# Antibody Fv design against an SCP-2 sterol transfer family protein

The target is an SCP-2 sterol transfer family protein from Candidatus Lokiarchaeota archaeon.

Target sequence: MVDAELIKQLIELRDKEKREAKDALTLFGIYKELVKDIEEVKEELDDMDEIIIQNNYTDADFKYWVKLGNGKFDVGQGEASDPSVIMNADTETWSGLGSGDIDATSAYMAGDLSIEGNLQDAMAYGEVLDLIRDFIEDLEE

Starting Fv, with VH and VL each numbered sequentially: VH: QVQLQESGPGLVAPSQSLSITCTVSGFSPSNAIDNWVRQPPGKGLEWLGMILADGSTFYNSALKSRLSISKDNSKSQVFLKMNSLHTDDTARYYCARSEGAPGLYWGQGTTLTVSS VL: DIVLTQSPASLSASVGETVTITCRASGNIYNSLAWYQQKQGKSPQLLVYYASRLADGVPSRFSGSGSGTQYSLKINSLQPDDFGSYYCQHQSNWTMTFGGGTKLEIK

Predicted structure:
């Protein structure tokens, strides 16, 4: 059962006129709670080894990491000590990636997103995010 | 201006393996992605796979078990290998590159005929 | 995998007419859609990328539009050189697919 307060928070973020870098922590904090109710995501997280994604903003003094796999999904501010992947982009690009308005492959080809490290782990991360977004889209009907 | 030139064997027997080389001339930026695409006679385009500048590869899931893409940056060459050929693999094979935008720039292609 | 359904599969038109070709995606492709023209015996040539941006050297009578899952290529005032095959193409999540193609023939 999805918490109605989480849905309210998602709507507030989506409707925000201009996203800030720190909104990423709010969004991924919501995702951390939502994945507990998404069977497809739980199955995927159980089937994969832990990966650590480092996300950096190029236009703000802000970094955050996401850990996922081995049955877990977690987020925190700052730098991870041994990330599998380091991703760099500006706020506009991160906002578009988060909302689904920008595709990661297209952003990479355009030079708007840099990806360092294990690209297969970056792909696995994107697949988990897509599962979460699909669930959210089904709820908003 | 980047140019792409494919070269391959032309004719191969069924059950054998294909090797095609794409030679790239001109500047290659660090975010360039090279793709292999084929087109059977009179039919549409089918993506086979891609290789990134750092050597990472991604494949069409239906063909992944038979494909291998690699590159040699010192020679500016990209390679396609395909095992266990069937007559249905008869097609024109293209290498195609994306640089700085998602659109593709295509080589002239090379024709492969798989026939006994 | 994303499936692109391109229609019509073939189209006959006269010089000077305006035609529209459509491409429907089975899921969101983030406006990462390109259009290619392929003349018989030639390699595909890029017309449009990012759904609506014209490639260098492409005449302004070509235009792309759409978002989400629905995209179109419009060709105003057809010229003799416009006849051939047209393909839509997307890439997302490190994969690429093409539409089935539209053959544009002179009436």
């Amino acid at each position: 059962m999805v918490d109605a307060e989480l849905i309210k928070q998602l709507i507030e973020l989506r409707d925000k006129e201009k996203r800030e870098a720190k909104d990423a922590l709010t969004l991924f904090g919501i995702y951390k709670e939502l994945v507990k109710d998404i069977e497809e995501v739980k199955e995927e997280l159980d089937d994969m080894d832990e990966i650590i994604i480092q996300n950096n903003y190029t236009d703000a003094d802000f970094k955050y990491w996401v850990k996922l796999g081995n049955g877990k999904f977690d987020v925190g501010q700052g730098e991870a000590s041994d990330p599998s992947v380091i991703m760099n982009a500006d706020t506009e690009t991160w906002s578009g990636l988060g909302s689904g308005d920008i595709d990661a492959t297209s952003a990479y080809m355009a030079g708007d997103l840099s990806i360092e490290g294990n690209l297969q782990d970056a792909m696995a991360y994107g697949e988990v995010l897509d599962l979460i977004r699909d669930f959210i889209e089904d709820l908003e009907e | 201006q980047v140019q792409l030139q494919e070269s391959g064997p032309g004719l191969v027997a069924p059950s054998q393996s294909l090797s095609i080389t794409c030679t790239v001339s001109g500047f290659s930026p660090s975010n360039a992605i090279d793709n292999w695409v084929r087109q059977p006679p009179g039919k549409g385009l089918e993506w086979l796979g891609m290789i990134l500048a750092d050597g990472s590869t991604f494949y069409n899931s239906a063909l992944k078990s038979r494909l291998s893409i690699s590159k040699d940056n010192s020679k500016s060459q990209v390679f396609l290998k395909m095992n266990s050929l069937h007559t249905d693999d008869t097609a024109r094979y293209y290498c195609a590159r994306s640089e700085g935008a998602p659109g593709l720039y295509w080589g002239q292609g090379t024709t492969l005929t798989v026939s006994s | 995998d994303i499936v692109l359904t391109q229609s019509p599969a073939s189209l006959s038109a006269s010089v000077g007419e305006t035609v529209t070709i459509t491409c429907r995606a089975s899921g969101n492709i983030y406006n990462s859609l390109a259009w290619y023209q392929q003349k018989q015996g030639k390699s595909p040539q890029l017309l449009v990328y990012y759904a609506s941006r014209l490639a260098d050297g492409v005449p302004s009578r070509f235009s792309g539009s759409g978002s989400g899952t629905q995209y179109s290529l419009k060709i105003n005032s057809l010229q003799p050189d416009d006849f051939g095959s047209y393909y839509c193409q997307h890439q997302s999540n490190w994969t690429m697919t093409f539409g089935g193609g539209t053959k544009l023939e002179i009436k």

None of these binders has been made or tested, and all structures and binding effects are predictions.

## Trial 1: VL S92->T and N93->V

When VL S92->T and N93->V are introduced into the starting design, predicted binding declines. In the parent, these CDR-L3 residues lie against the target: S92 touches its D103, and the backbone of N93 hydrogen-bonds to its D103 and T105. The variant has no reliable pose. Both new side chains branch next to the backbone and may strain the loop, but their effects cannot be separated.

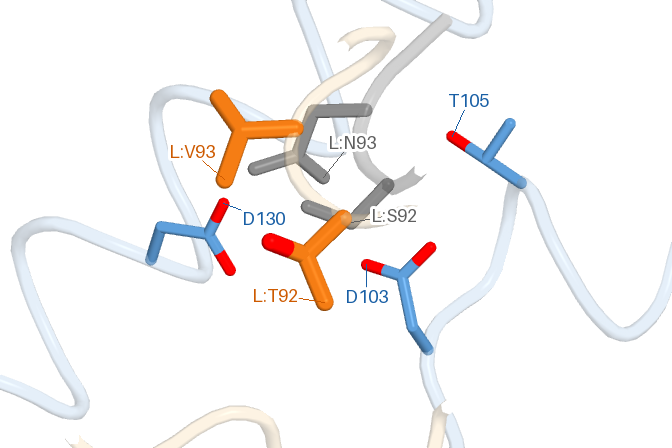
VL S92->T and N93->V, with old side chains in gray, new ones in orange, and target D103, T105 and D130 in blue. These views use one predicted model apiece and draw its polar contacts as dashes; the text counts only contacts that most of the models share.

## Trial 2: VL W94->Q

The binder with VL W94->Q is predicted to underperform the parent. The tryptophan rests against target T105, Y108, I115 and M123, and its backbone hydrogen-bonds to T105. With glutamine, the complex cannot be placed with confidence. A flexible, polar side chain is probably a poor substitute for a ring on this largely hydrophobic patch.

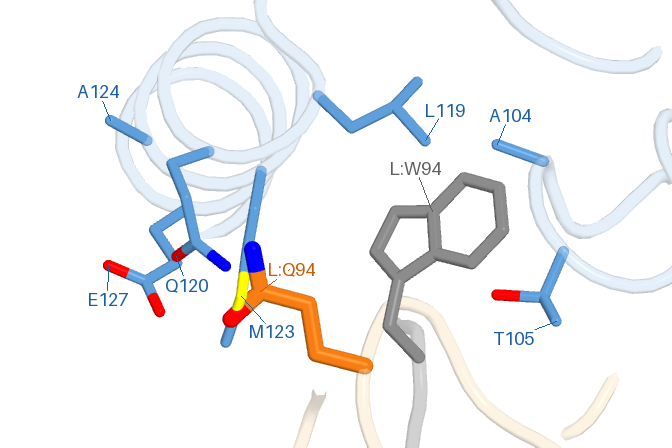
VL W94->Q, with the variant laid onto the parent's pose, beside target residues including T105, L119 and M123.

## Trial 3: VH S30->G and VL S92->D

The variant with VH S30->G and VL S92->D is expected to bind the target less well. In the parent, VH S30 grazes target Y108 and VL S92 touches target D103, while the variant settles into no dependable pose. Aspartate may be repelled by the target's D103, and glycine may loosen CDR-H1. Either could account for the loss.

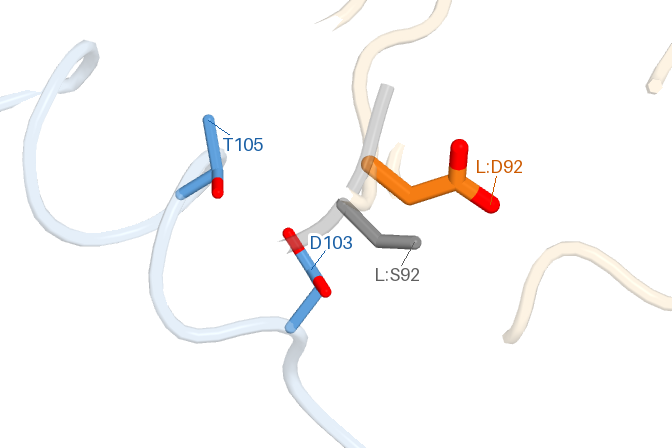
VL S92->D beside target D103 and T105.

## Trial 4: VH I33->W and S98->R

Our model suggests that VH I33->W with S98->R hinders recognition of the target. Both original residues touch target M109, and I33 also meets target Y108. The variant's binding mode is uncertain. Both replacements are much larger and one is charged, so they plausibly crowd the space that receives the methionine.

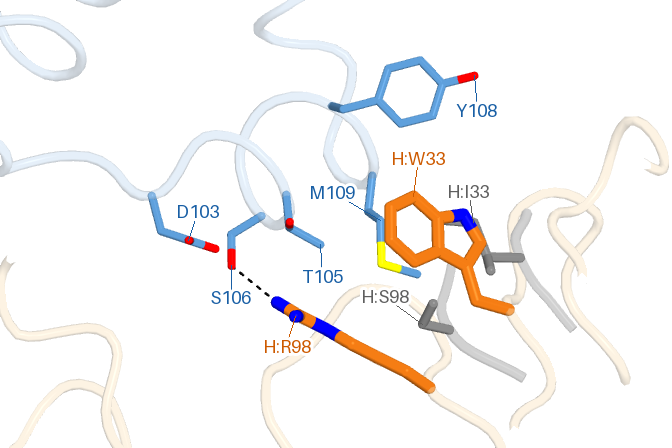
VH I33->W and S98->R beside target residues including Y108 and M109.

## Trial 5: VL Y30->K and W94->F

When VL Y30->K and W94->F are introduced, modelled binding improves. Y30 in CDR-L1 lies against target G100 and D103, whereas the lysine forms a salt bridge with target E137. F94 keeps the backbone hydrogen bond to target T105 and the contacts with T105, Y108 and M123, and it trades I115 for L119. VL M96 also comes to touch target M109. Hydrogen bonds from VH G100 and VL Y50 to the target's backbone are lost.

Lysine suits the acidic surface nearby, and phenylalanine preserves the hydrophobic ring that glutamine lacks, though neither mutation can be credited alone. Both are carried forward.

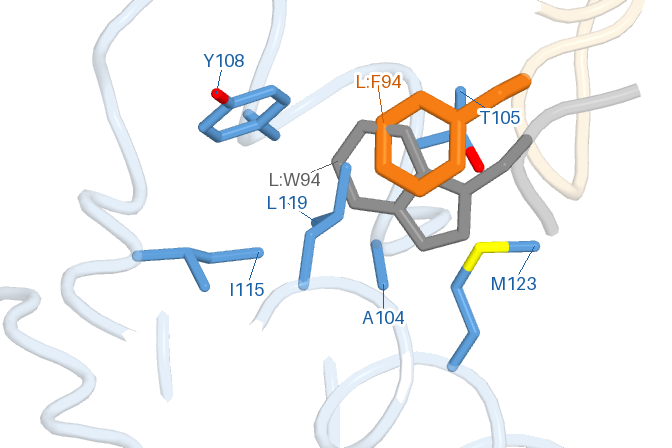
VL W94->F beside target residues including T105, Y108, I115, L119 and M123.

## Trial 6: VL N93->K

The binder with VL N93->K roughly matches the parent in predicted binding. Lysine retains the backbone hydrogen bond to target T105 and adds a salt bridge with target D130. Nearby, VL Q91 now bonds to target S106 through its backbone instead of its side chain. The new ion pair may only repay the cost of desolvating and ordering the lysine. The parent keeps N93.

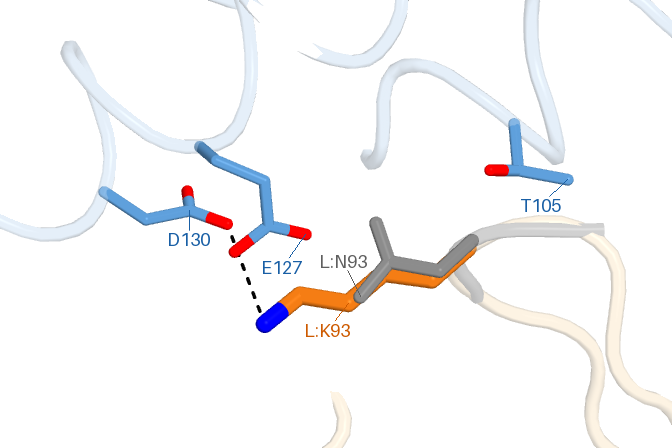
VL N93->K beside target T105, E127 and D130.

## Trial 7: VH D54->S

With VH D54->S, the Fv is expected to bind the target less well. D54 in CDR-H2 only brushes target L119, and serine makes no consistent contact. So small a difference does not explain the result, although the aspartate may help shape its loop. D54 stays.

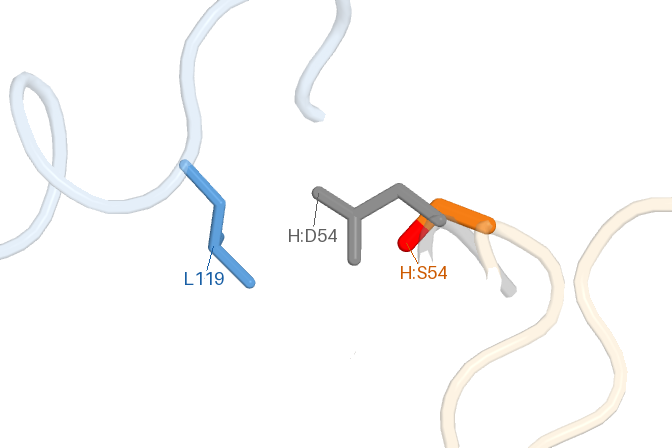
VH D54->S near target L119.

## Trial 8: VL S92->N

Our model suggests that VL S92->N enhances recognition of the target. In this parent, serine makes only glancing contact with target D103 and T105, and asparagine just grazes T105. Neighboring VL N93 gains contact with target M123, while VH L52 loses target L119.

The direct contacts offer little explanation. Asparagine may favor a useful CDR-L3 shape without the branching of threonine or the charge of aspartate, though those two appear only in paired mutations. N92 joins the parent.

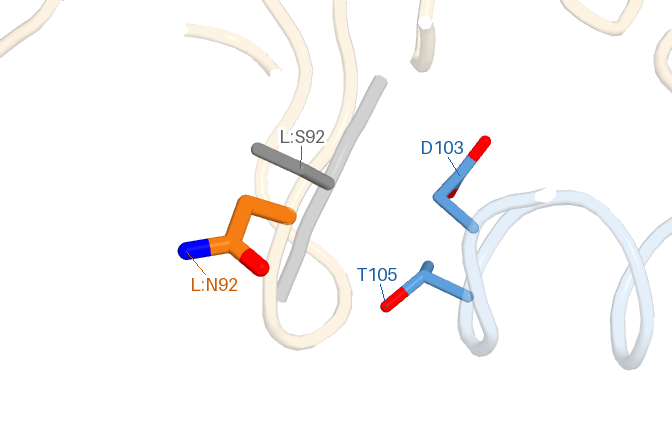
VL S92->N beside target D103 and T105.

## Trial 9: VL Y50->I and Q91->M

When VL Y50->I and Q91->M are introduced, predicted binding holds about steady. Y50 in CDR-L2 rests on target I102 and S106, whereas isoleucine only skims target S106, A110 and D112. Q91 touches target T105 and hydrogen-bonds to S106, and methionine gives these up to reach target M109.

Elsewhere, VH L52 regains target L119, and VL K30 lies against target G100 and D103. Polar links from VL N28, K30 and S32 to target E137, D134 and D103, respectively, disappear. The added packing and lost polar bonds seem to cancel, and neither mutation is kept.

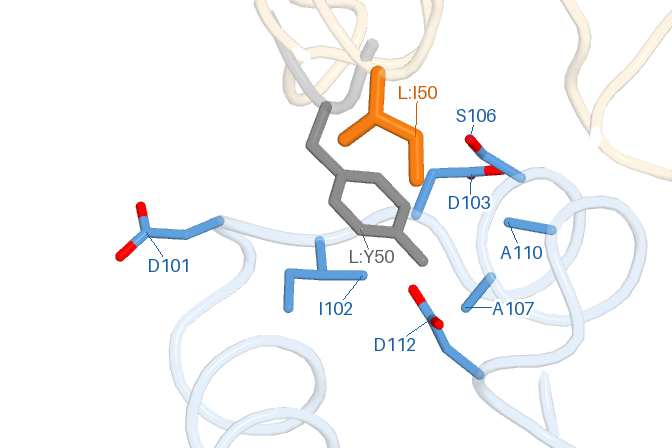
VL Y50->I beside target residues including I102, S106, A110 and D112.

## Trial 10: VL M96->F

The binder with VL M96->F falls behind the parent in predicted binding. Both side chains touch target M109, but in the variant VH F58 and VL F94 lose contact with target L119. The rigid ring may displace its neighbors where a flexible methionine can adapt. M96 is retained.

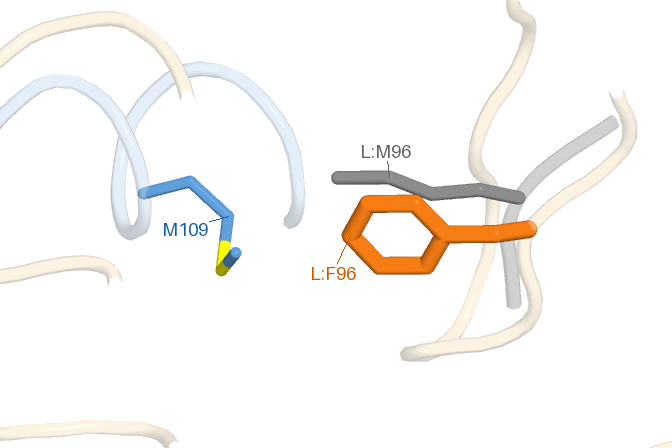
VL M96->F beside target M109.

## Trial 11: VH M50->L and P102->Y

The variant carrying VH M50->L and P102->Y is modelled as a weaker binder. M50 sits against target M109, which leucine hardly reaches. P102 in CDR-H3 grazes target A110, while tyrosine contacts it more fully and makes a backbone hydrogen bond to target D112.

The pose also shifts. VL Y50 and R53 pick up target D112 and E92, and VL Q91 gains a backbone bond to target S106. However, VH F58 leaves target L119 and M123, and VH S98 leaves M109. The new peripheral contacts apparently do not make up for the hydrophobic ones lost, and the parent is unchanged.

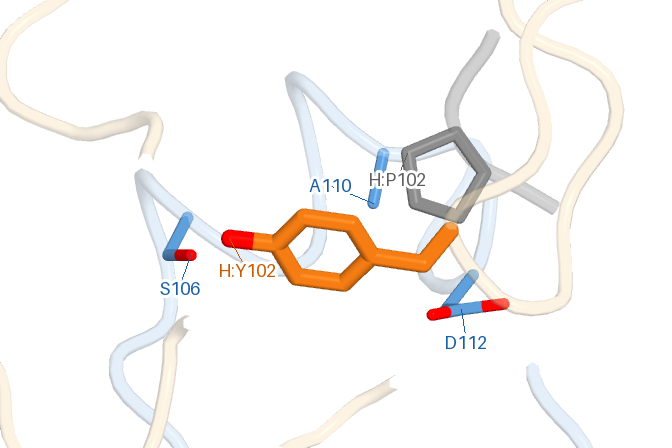
VH P102->Y, with the parent laid onto the new pose, beside target S106, A110 and D112.

## Trial 12: VH N31->Y and F58->V

Our model suggests that VH N31->Y with F58->V greatly enhances recognition of the target. N31 in CDR-H1 has no stable contact in this parent, whereas tyrosine spreads over target Y108, A110 and G111. F58 touches target L119 and M123, and valine keeps only M123. VH L52 and S56 now cover L119, and the backbone-to-backbone hydrogen bond between VH G100 and target M109 returns. VL K30 loses its salt bridge with target D134, and VL S32 and Q91 lose packing against target D103 and S106.

The tyrosine probably supplies new buried surface, and the smaller valine may let CDR-H2 settle closer, but the trial does not separate them. Both mutations enter the parent.

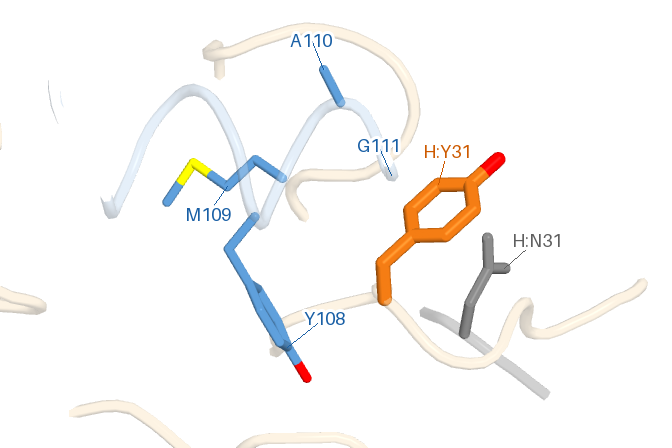
VH N31->Y, with the parent laid onto the new pose, beside target Y108, M109, A110 and G111.

## Trial 13: VH L52->Y and E99->Y

When VH L52->Y and E99->Y are introduced, predicted binding drops sharply. L52 fits against target Y108 and L119, and E99 lightly touches target M109. No trustworthy pose emerges for the variant. A tyrosine may be too large for the leucine's site, or the other may disturb CDR-H3 next to the backbone bond made by VH G100. Neither is adopted.

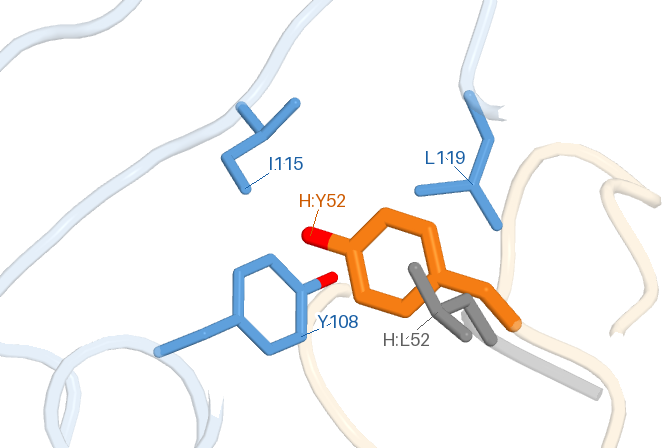
VH L52->Y, with the variant laid onto the parent's pose, beside target Y108, I115 and L119.

## Trial 14: VL Q91->Y

The binder with VL Q91->Y is predicted to outbind the parent. Glutamine touches target T105 and M109 and hydrogen-bonds to S106. Tyrosine keeps the first two contacts and exchanges the S106 bond for a backbone hydrogen bond to T105.

Elsewhere, VH S30 gains a backbone bond to target Y108, VH P102 meets target M109, and VL K30 pairs with target D130. VH S98 loses target M109, VL N92 loses a hydrogen bond to target D130, and VL N93 leaves target G126. The ring plausibly spans T105 and M109 better than glutamine, or than methionine, which in trial 9 reaches only M109. Y91 is kept.

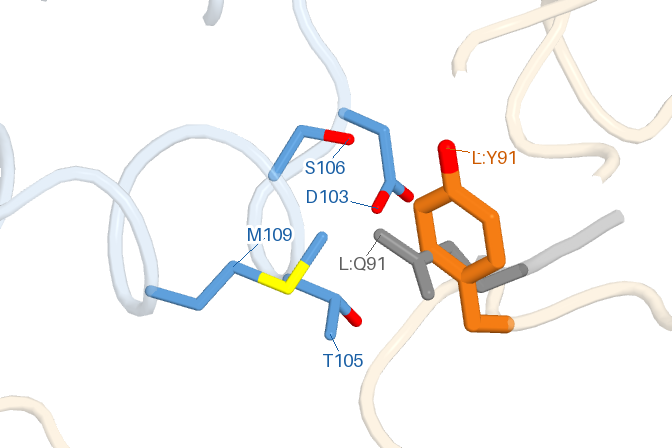
VL Q91->Y beside target D103, T105, S106 and M109.

## The resulting design

The best design is the trial 14 variant, which carries VH N31->Y and F58->V with VL Y30->K, Q91->Y, S92->N and W94->F. It is predicted to bind far better than the starting Fv, and its interface is modelled with confidence.

Final sequence: VH: QVQLQESGPGLVAPSQSLSITCTVSGFSPSYAIDNWVRQPPGKGLEWLGMILADGSTVYNSALKSRLSISKDNSKSQVFLKMNSLHTDDTARYYCARSEGAPGLYWGQGTTLTVSS VL: DIVLTQSPASLSASVGETVTITCRASGNIKNSLAWYQQKQGKSPQLLVYYASRLADGVPSRFSGSGSGTQYSLKINSLQPDDFGSYYCQHYNNFTMTFGGGTKLEIK

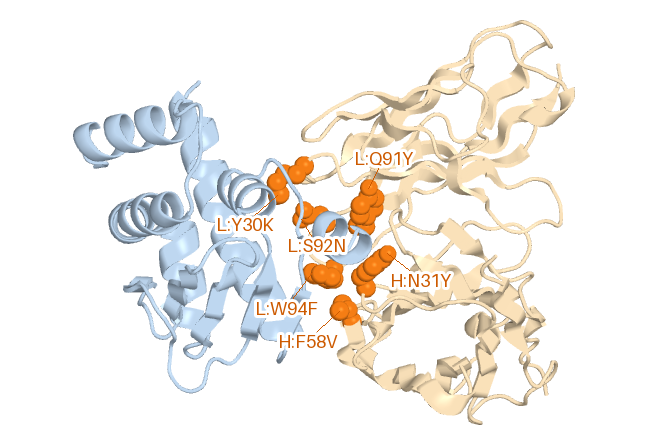
The whole final complex, with the target in pale blue, the binder in pale orange and the side chains that differ from the start as orange spheres.

## What this target wants from a binder

The predictions favor hydrophobic cover for target Y108, M109, L119 and M123, anchored by backbone hydrogen bonds. VL Y91, N93 and F94 bond to target T105 through their backbones, as VH S30 does to target Y108 and VH G100 to target M109.

Aromatic side chains suit VL 91 and 94 and, judging from a paired mutation, VH 31. Aliphatic ones fit at VH I33, L52 and V58, and flexible methionines at VH 50 and VL 96. At the edge, the predictions favor asparagine at VL 92 and aspartate at VH 54. Lysine at VL 30 complements target D130, D134 and E137, though its partner varies, and an extra salt bridge from VL 93 brings no clear gain.

The predictions argue against glutamine at VL 94 and phenylalanine at VL 96. Less certainly, because these come from paired mutations, they disfavor bulky replacements at VH 33, 52, 98, 99 and 102, threonine or aspartate at VL 92, and valine at VL 93. New peripheral contacts are not expected to pay off if they pull the binder away from target M109, L119 and M123.